Student: The target is a BrnT family toxin from Archaeoglobales, possibly a single domain of it: MRLVVKHHIAMKIAKKHGVAVAEVFEVLEGDFLYMRVKGNRYRIIGKTLGGRFLTIFVDKKGQIYELVTARDSTDSEKRLYKKKMEG

The starting antibody Fv, numbered sequentially along each chain, is: VH: EVQLLQSGAELVRPGALVKLSCKASGFSISNHVMHWVKQRPEQGLEWFGWILAADGETIYDPKFQGKASITADTSSNTAYLQLSSLTSEDTAVYYCAGRKIFQPRLLYWGQGTSVTVSS VL: DVLMTQTPLSLPVSLGDQASISCRSSQSLLNSYGNNKLEWYLQKPGQSPKLLIYKVSNRFSGVPDRFSGSGSGTDFTLKISRVEAEDLGVYYCFQSVSEPGTFGGGTKLEIK

Predicted starting complex, target first:
Amino acid sequence: MRLVVKHHIAMKIAKKHGVAVAEVFEVLEGDFLYMRVKGNRYRIIGKTLGGRFLTIFVDKKGQIYELVTARDSTDSEKRLYKKKMEG
Amino acid sequence: EVQLLQSGAELVRPGALVKLSCKASGFSISNHVMHWVKQRPEQGLEWFGWILAADGETIYDPKFQGKASITADTSSNTAYLQLSSLTSEDTAVYYCAGRKIFQPRLLYWGQGTSVTVSS
Amino acid sequence: DVLMTQTPLSLPVSLGDQASISCRSSQSLLNSYGNNKLEWYLQKPGQSPKLLIYKVSNRFSGVPDRFSGSGSGTDFTLKISRVEAEDLGVYYCFQSVSEPGTFGGGTKLEIK
């Protein structure tokens, strides 16, 4: 399974949310929540190496995932992460 | 401490059904692909199938389609392998192994479960 | 399915020798990111397999630097620069670029 990041998505998350593609991969190297949201879309919640909480959306097409967006996690998303990963 | 703990050895008759378990501790299976690997006596490792635990998607080696059923329960952090219509060809050690999605490596291996099919 | 062919099937050595194990795949293991999805595992007698090397050449934590992996595309090699007693067992290559994932047939590293 692999993540594809199209150039325009990389530019969008940097410009709109201040998220580098490298930070997305930092989250994927660590412990993260992975959950279906709707259809083929999944939400990933995790921390960068610096402790920044990111919420990442991907579309699953078989064994290939495409990055849709990445942003700072909301307080409720951080609480969900802590509940599932710490308790 | 991270580990995969598999259920105990099974001694069963031909035609029986068994369900093997693989419980993870120290990590969540919800972001893992859980693999099952068969090893017949004095033979090599044979990939059997896997499950993406979060959504229940499974892939099997075609020769095990219909023989095996792989499931997972993220609430109990456990993967399962059910084998049906057992024959002497199913006598083997069965390993579970975990690979985090988006990563290439089967990092965690269980200790194996011996299944012996004896008439 | 991707066929994985290991040679040799048996590799007798003396302690301190260099050992070399070959793995060939029936199709390229290169993914769209330019990484080859090839791993090496060691199974010691009576134990479960353990990861040695992932993505061709990356040693897993705690694996001695006498182990090295190389290759690309369809041809891959595992080398052990000086074999120690703890290195004996059966080595397997494994591909994860295509489903189903497949193991090579194994190479038994044993004392002459």

Where does it sit?

Tutor: On strands carrying target Tyr34, Ile44, Lys60 and Tyr65, together with the N-terminus, helical Leu28 and Glu29, and the loop around Phe32. Heavy-chain CDR-H3 covers the hydrophobic middle, CDR-H2 reaches Lys60, and light-chain CDR-L1 meets the N-terminal stretch. All structures and binding effects here are model predictions, not experimental findings.

Student: With isoleucine in place of heavy-chain Val33 and tyrosine in place of Phe102, is binding tighter or looser?

Tutor: Far looser, as predicted, with no reliable placement on the target. Val33 rests on target Met1, while Phe102 nestles among target Leu28, Phe32, Ile44 and Tyr65. A hydroxyl may be costly to bury there, but either swap could be responsible.

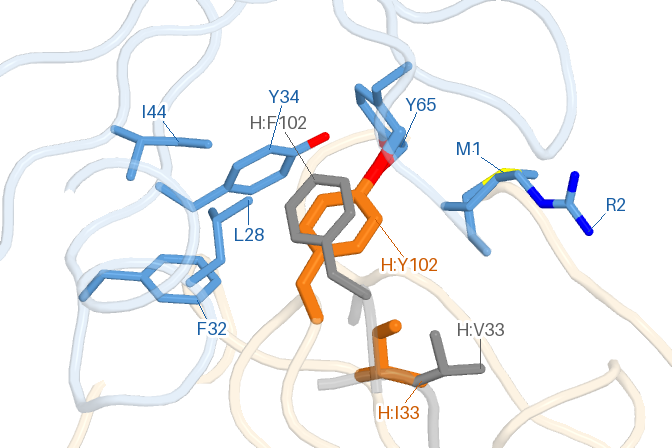
Heavy-chain Phe102 to tyrosine and Val33 to isoleucine near target Met1, Leu28, Phe32 and Ile44, with old side chains gray, new ones orange and target residues blue. Dashes in these pictures mark polar contacts in a single prediction; some don't hold up in repeat predictions, and the text doesn't count them.

Student: Take glutamine in place of heavy-chain Leu52, leucine for Ile59 and arginine for Lys100, plus proline for light-chain Tyr33. Is binding kept, gained or lost?

Tutor: It is predicted to fall. Gln52 adds hydrogen bonds to target Tyr34, Lys60 and Tyr65, while Leu59 gives up a faint contact. Arg100 keeps the salt bridge to target Asp31 but loses Gly30 and Phe32, and Pro33 lets go of the N-terminal stretch. The losses apparently outweigh the new bonds.

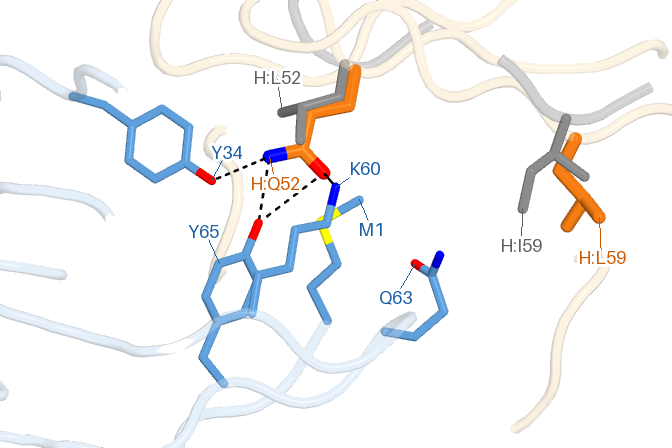
Heavy-chain Leu52 to glutamine and Ile59 to leucine near target Tyr34, Lys60, Gln63 and Tyr65.

Student: Would glycine in place of light-chain Tyr33 outcompete the parent?

Tutor: Plausibly not; they are predicted to be evenly matched, so the parent stays. The tyrosine lies against target Arg2 and Leu3 and hydrogen-bonds to the backbone of Leu3 and Val4. Glycine loses all that, suggesting these contacts contribute little overall.

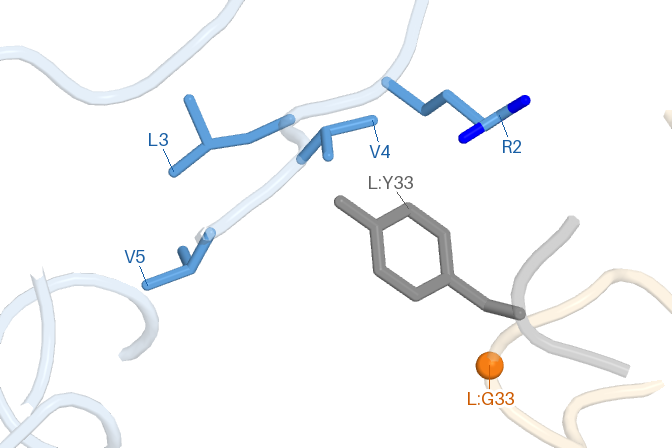
Light-chain Tyr33 to glycine beside target Arg2, Leu3 and Val4.

Student: Does threonine in place of heavy-chain Gln103, with leucine for light-chain Val97, tighten or loosen binding?

Tutor: The prediction is tighter, and this becomes the parent. Gln103 hydrogen-bonds to the backbone of target Leu28 and Glu29, which threonine only grazes. Light-chain position 97 has no lasting target contact either way, so the contacts don't explain the gain.

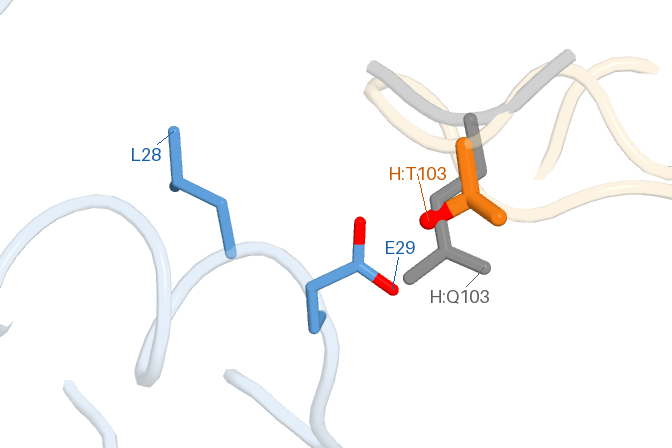
Heavy-chain Gln103 to threonine beside target Leu28 and Glu29.

Student: What is expected of aspartate in place of heavy-chain Asn31?

Tutor: A large predicted loss, with no dependable pose. This CDR-H1 asparagine lies against target Phe32 and hydrogen-bonds to its backbone. Aspartate is similar in shape, so the likely trouble is its negative charge or the missing amide donor.

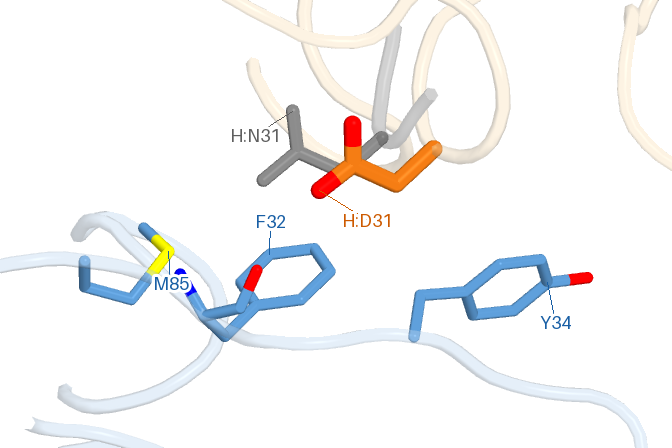
Heavy-chain Asn31 to aspartate near target Phe32 and Tyr34.

Student: Would leucine in place of light-chain Lys37 beat the parent?

Tutor: Yes, it is predicted to, and it carries forward. Neither side chain holds the target, but nearby light-chain Tyr33 gains contact with target Phe25. The benefit is presumably indirect, perhaps through how CDR-L1 sits.

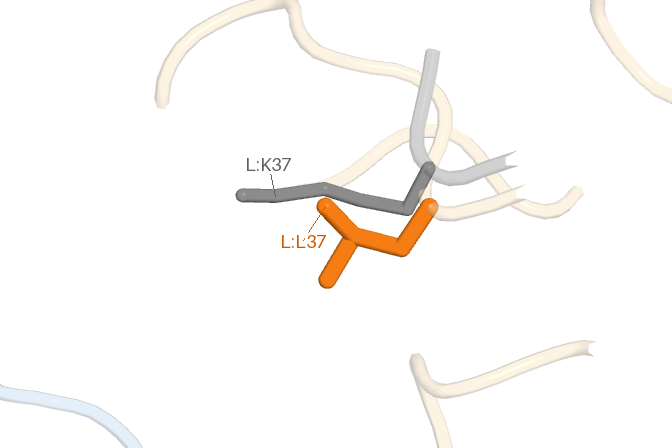
Light-chain Lys37 to leucine, with no target residue close enough to draw.

Student: Now histidine in place of heavy-chain Glu57 and tryptophan for Phe102, with threonine for light-chain Ser32 and tryptophan for Tyr33. Tighter or looser?

Tutor: Much looser in the model, which finds no convincing pose. Histidine cannot reproduce Glu57's salt bridge to target Lys60, and tryptophan may overfill Phe102's hydrophobic seat. The light-chain swaps also alter the N-terminal contacts, so blame remains uncertain.

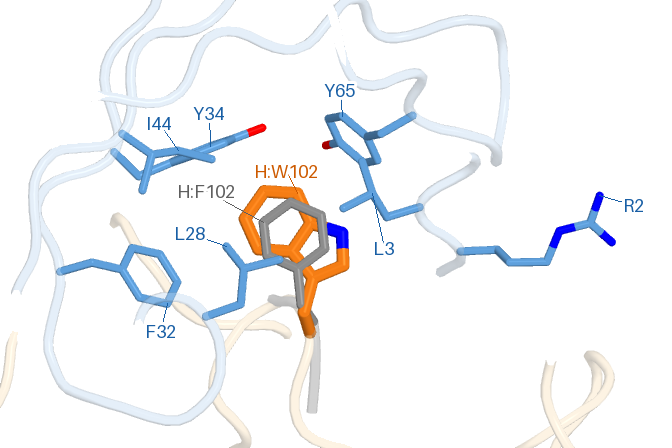
Heavy-chain Phe102 to tryptophan among target Leu28, Phe32, Ile44 and Tyr65.

Student: Is binding kept, gained or lost with serine in place of heavy-chain Asn31, isoleucine for Arg99 and proline for Ile101, plus phenylalanine for light-chain Tyr33?

Tutor: A steep loss is predicted, again without a trustworthy pose. Serine may be too short for Asn31's backbone bond. Proline could distort CDR-H3 where Ile101 covers target Met1, Tyr34 and Tyr65. Neither suspicion is tested alone.

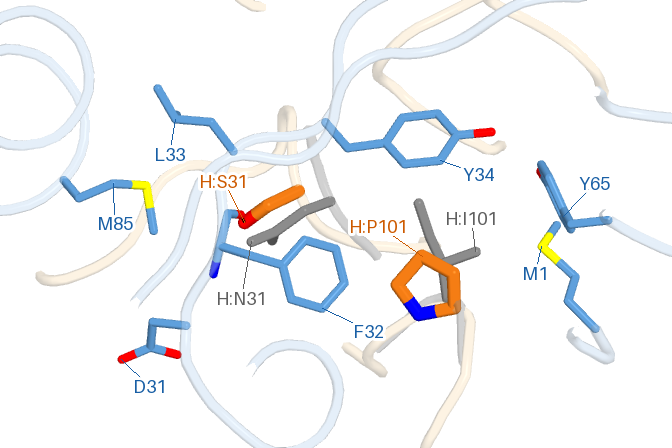
Heavy-chain Ile101 to proline and Asn31 to serine near target Met1, Phe32, Tyr34 and Tyr65.

Student: Would valine in place of heavy-chain Ile101, with glutamate for light-chain Ser32, outcompete the parent?

Tutor: No, it is predicted to lose badly. Glu32 gains a salt bridge to target Arg2, but the shorter valine no longer reaches Met1. Heavy-chain Lys100 also loses its salt bridge to target Asp31, so the pair may unsettle CDR-H3.

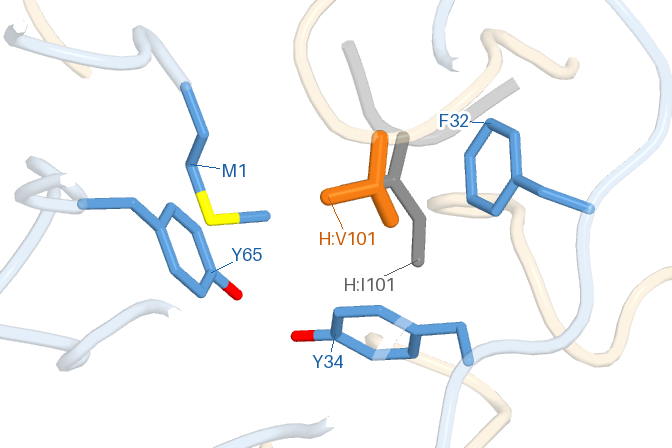
Heavy-chain Ile101 to valine near target Met1, Tyr34 and Tyr65.

Student: What about alanine in place of heavy-chain Ser30, threonine for Glu57, glutamine for Arg99 and serine for Thr103?

Tutor: Predicted binding is far weaker. Positions 30, 99 and 103 only brush the target, before and after. Thr57 trades the salt bridge with target Lys60 for a hydrogen bond and loses Gln63, while heavy-chain Lys100 drops its backbone bonds to target Glu29 and Gly30. The lost charge pair is a reasonable suspect.

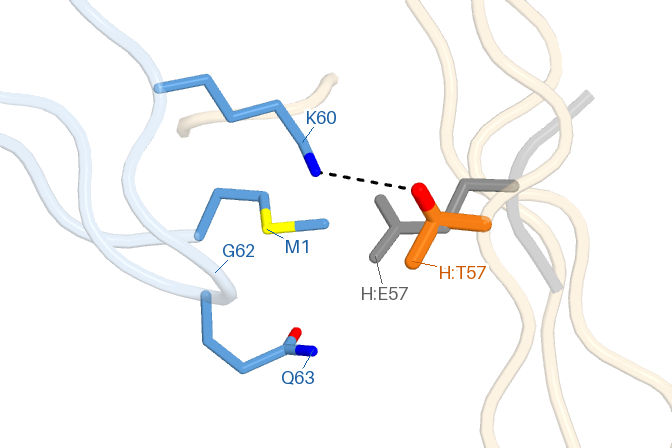
Heavy-chain Glu57 to threonine near target Lys60 and Gln63.

Student: Do we gain or lose with leucine in place of heavy-chain Ser30 and glycine for Arg99, plus glycine for light-chain Ser32 and tryptophan for Tyr33?

Tutor: The expected loss is large. Trp33 keeps target Phe25 but drops the bond to Leu3, and both glycines lose faint contacts. Despite a new salt bridge from light-chain Lys55 to target Glu29, heavy-chain Asn31 and Lys100 lose contacts around the target's Phe32 loop. The glycines may leave the binder's loops too flexible.

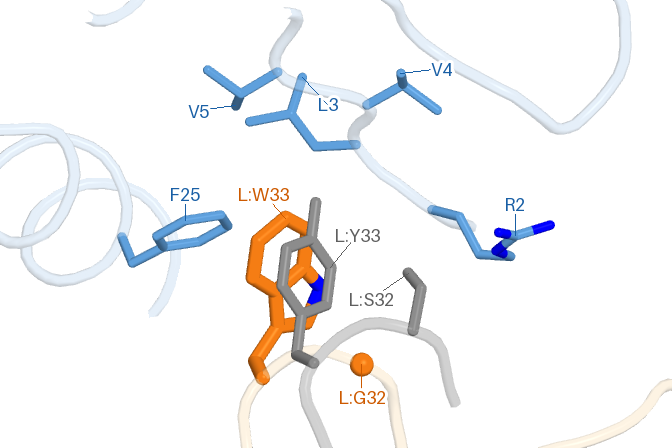
Light-chain Tyr33 to tryptophan and Ser32 to glycine near target Arg2, Leu3 and Phe25.

Student: Could glycine in place of heavy-chain Ala54, asparagine for Lys100, tyrosine for Phe102 and leucine for Thr103 outcompete the parent?

Tutor: No, it is predicted to fall far behind, with no settled pose. Glycine removes the methyl touching target Tyr34, and asparagine cannot form a salt bridge to Asp31. Tyrosine at 102 again accompanies a lost pose, adding to the suspicion about its hydroxyl.

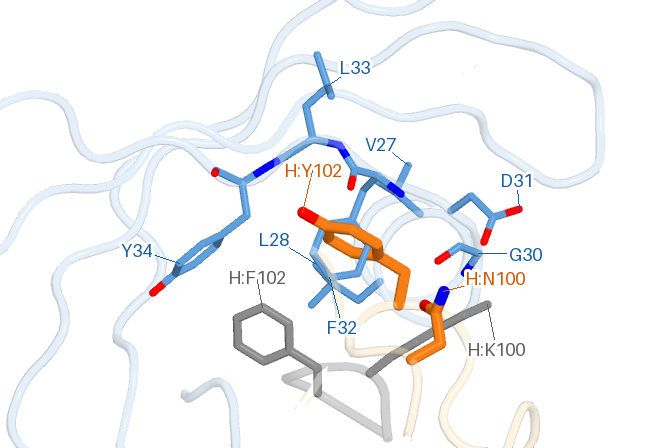
Heavy-chain Phe102 to tyrosine and Lys100 to asparagine, laid onto the parent's pose near target Leu28, Asp31 and Phe32.

Student: And glutamine in place of heavy-chain Ala54, asparagine for Lys100, valine for Ile101 and tyrosine for Pro104: tighter or looser?

Tutor: Tighter, by prediction, making this the parent. Tyr104 reaches target Met1 and Arg2, where proline had no stable contact. Asn100 exchanges lysine's contacts for a backbone bond to target Leu28 and packing against Phe32. Val101 covers target Phe32 and Tyr34, and Gln54 stays on Tyr34. No single swap earns the credit, but Asn100 and Val101 both appeared in losing designs, so context seems important. Perhaps Tyr104 supplies the Met1 contact that valine gives up.

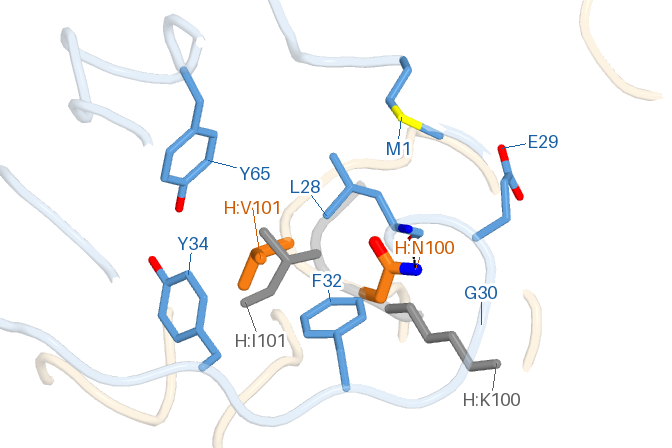
Heavy-chain Ile101 to valine and Lys100 to asparagine near target Met1, Leu28, Phe32 and Tyr34.

Student: Is binding kept with tyrosine in place of heavy-chain His32 and glutamine for Glu57?

Tutor: It is predicted to drop sharply, and the pose shifts. Position 32 stays off the target. Gln57 hydrogen-bonds to target Lys60 but loses the salt bridge and the Gln63 bond. Glutamine keeps glutamate's length, which points to the charge, though Tyr32 could act indirectly.

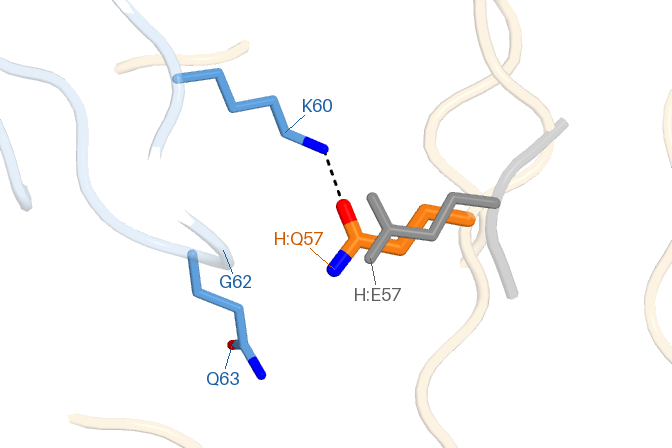
Heavy-chain Glu57 to glutamine beside target Lys60 and Gln63.

Student: Would isoleucine in place of heavy-chain Leu52, with glutamate for light-chain Ser32, outcompete the parent?

Tutor: Probably not; predicted binding is about equal, and the parent stays. Both side chains at 52 merely skim target Tyr34 and Lys60. Glu32 finds no lasting partner this time, so both positions seem peripheral here.

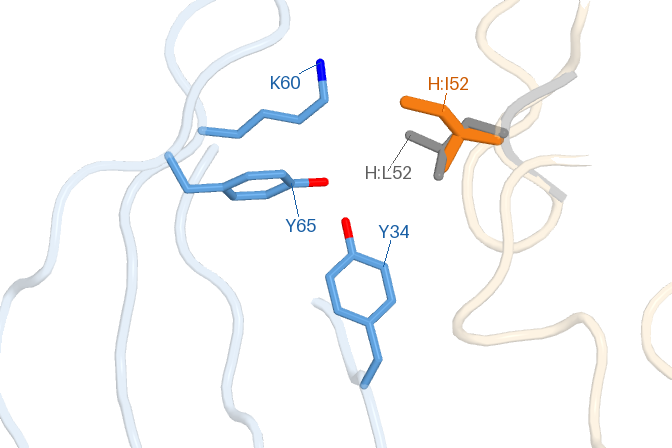
Heavy-chain Leu52 to isoleucine near target Tyr34, Lys60 and Tyr65.

Student: Which design is best overall?

Tutor: The one with heavy-chain Gln54, Asn100, Val101, Thr103 and Tyr104 and light-chain Leu37 and Leu97. It has a confidently modelled interface and is predicted to bind far better than the start: VH: EVQLLQSGAELVRPGALVKLSCKASGFSISNHVMHWVKQRPEQGLEWFGWILAQDGETIYDPKFQGKASITADTSSNTAYLQLSSLTSEDTAVYYCAGRNVFTYRLLYWGQGTSVTVSS VL: DVLMTQTPLSLPVSLGDQASISCRSSQSLLNSYGNNLLEWYLQKPGQSPKLLIYKVSNRFSGVPDRFSGSGSGTDFTLKISRVEAEDLGVYYCFQSLSEPGTFGGGTKLEIK

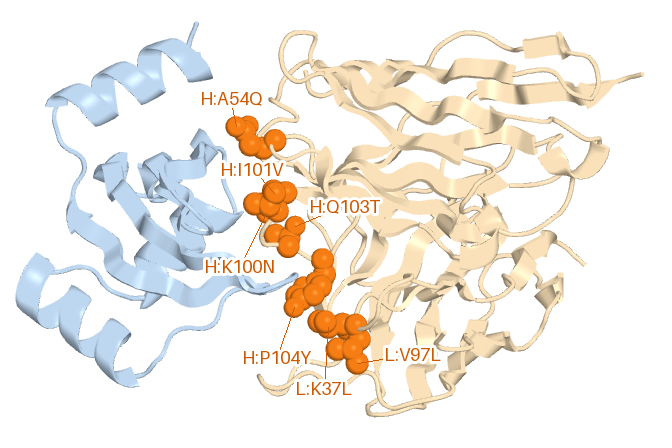
The whole final complex, with the target pale blue, the binder pale orange and side chains that differ from the start as orange spheres.

Student: So what does this target want?

Tutor: The predictions favor phenylalanine at heavy-chain 102, seated among target Leu28, Phe32, Ile44 and Tyr65. Around it they favor heavy-chain Asn100, Val101 and Tyr104 as a set: an amide for the Leu28 backbone, a small hydrophobe for Phe32 and Tyr34, and a ring for Met1 and Arg2. On the flanks they favor a neutral amide at heavy-chain 31 for the Phe32 backbone and an acid at 57 for Lys60. In the light chain, leucine is preferred to lysine at 37, while Tyr33 looked dispensable in the starting design.

They argue against aspartate at heavy-chain 31 and, less firmly because other swaps came along, against larger or more polar rings at 102 and losing the charge at 57. An added hydrogen bond or salt bridge is no assurance of better predicted binding when contacts around CDR-H3 give way.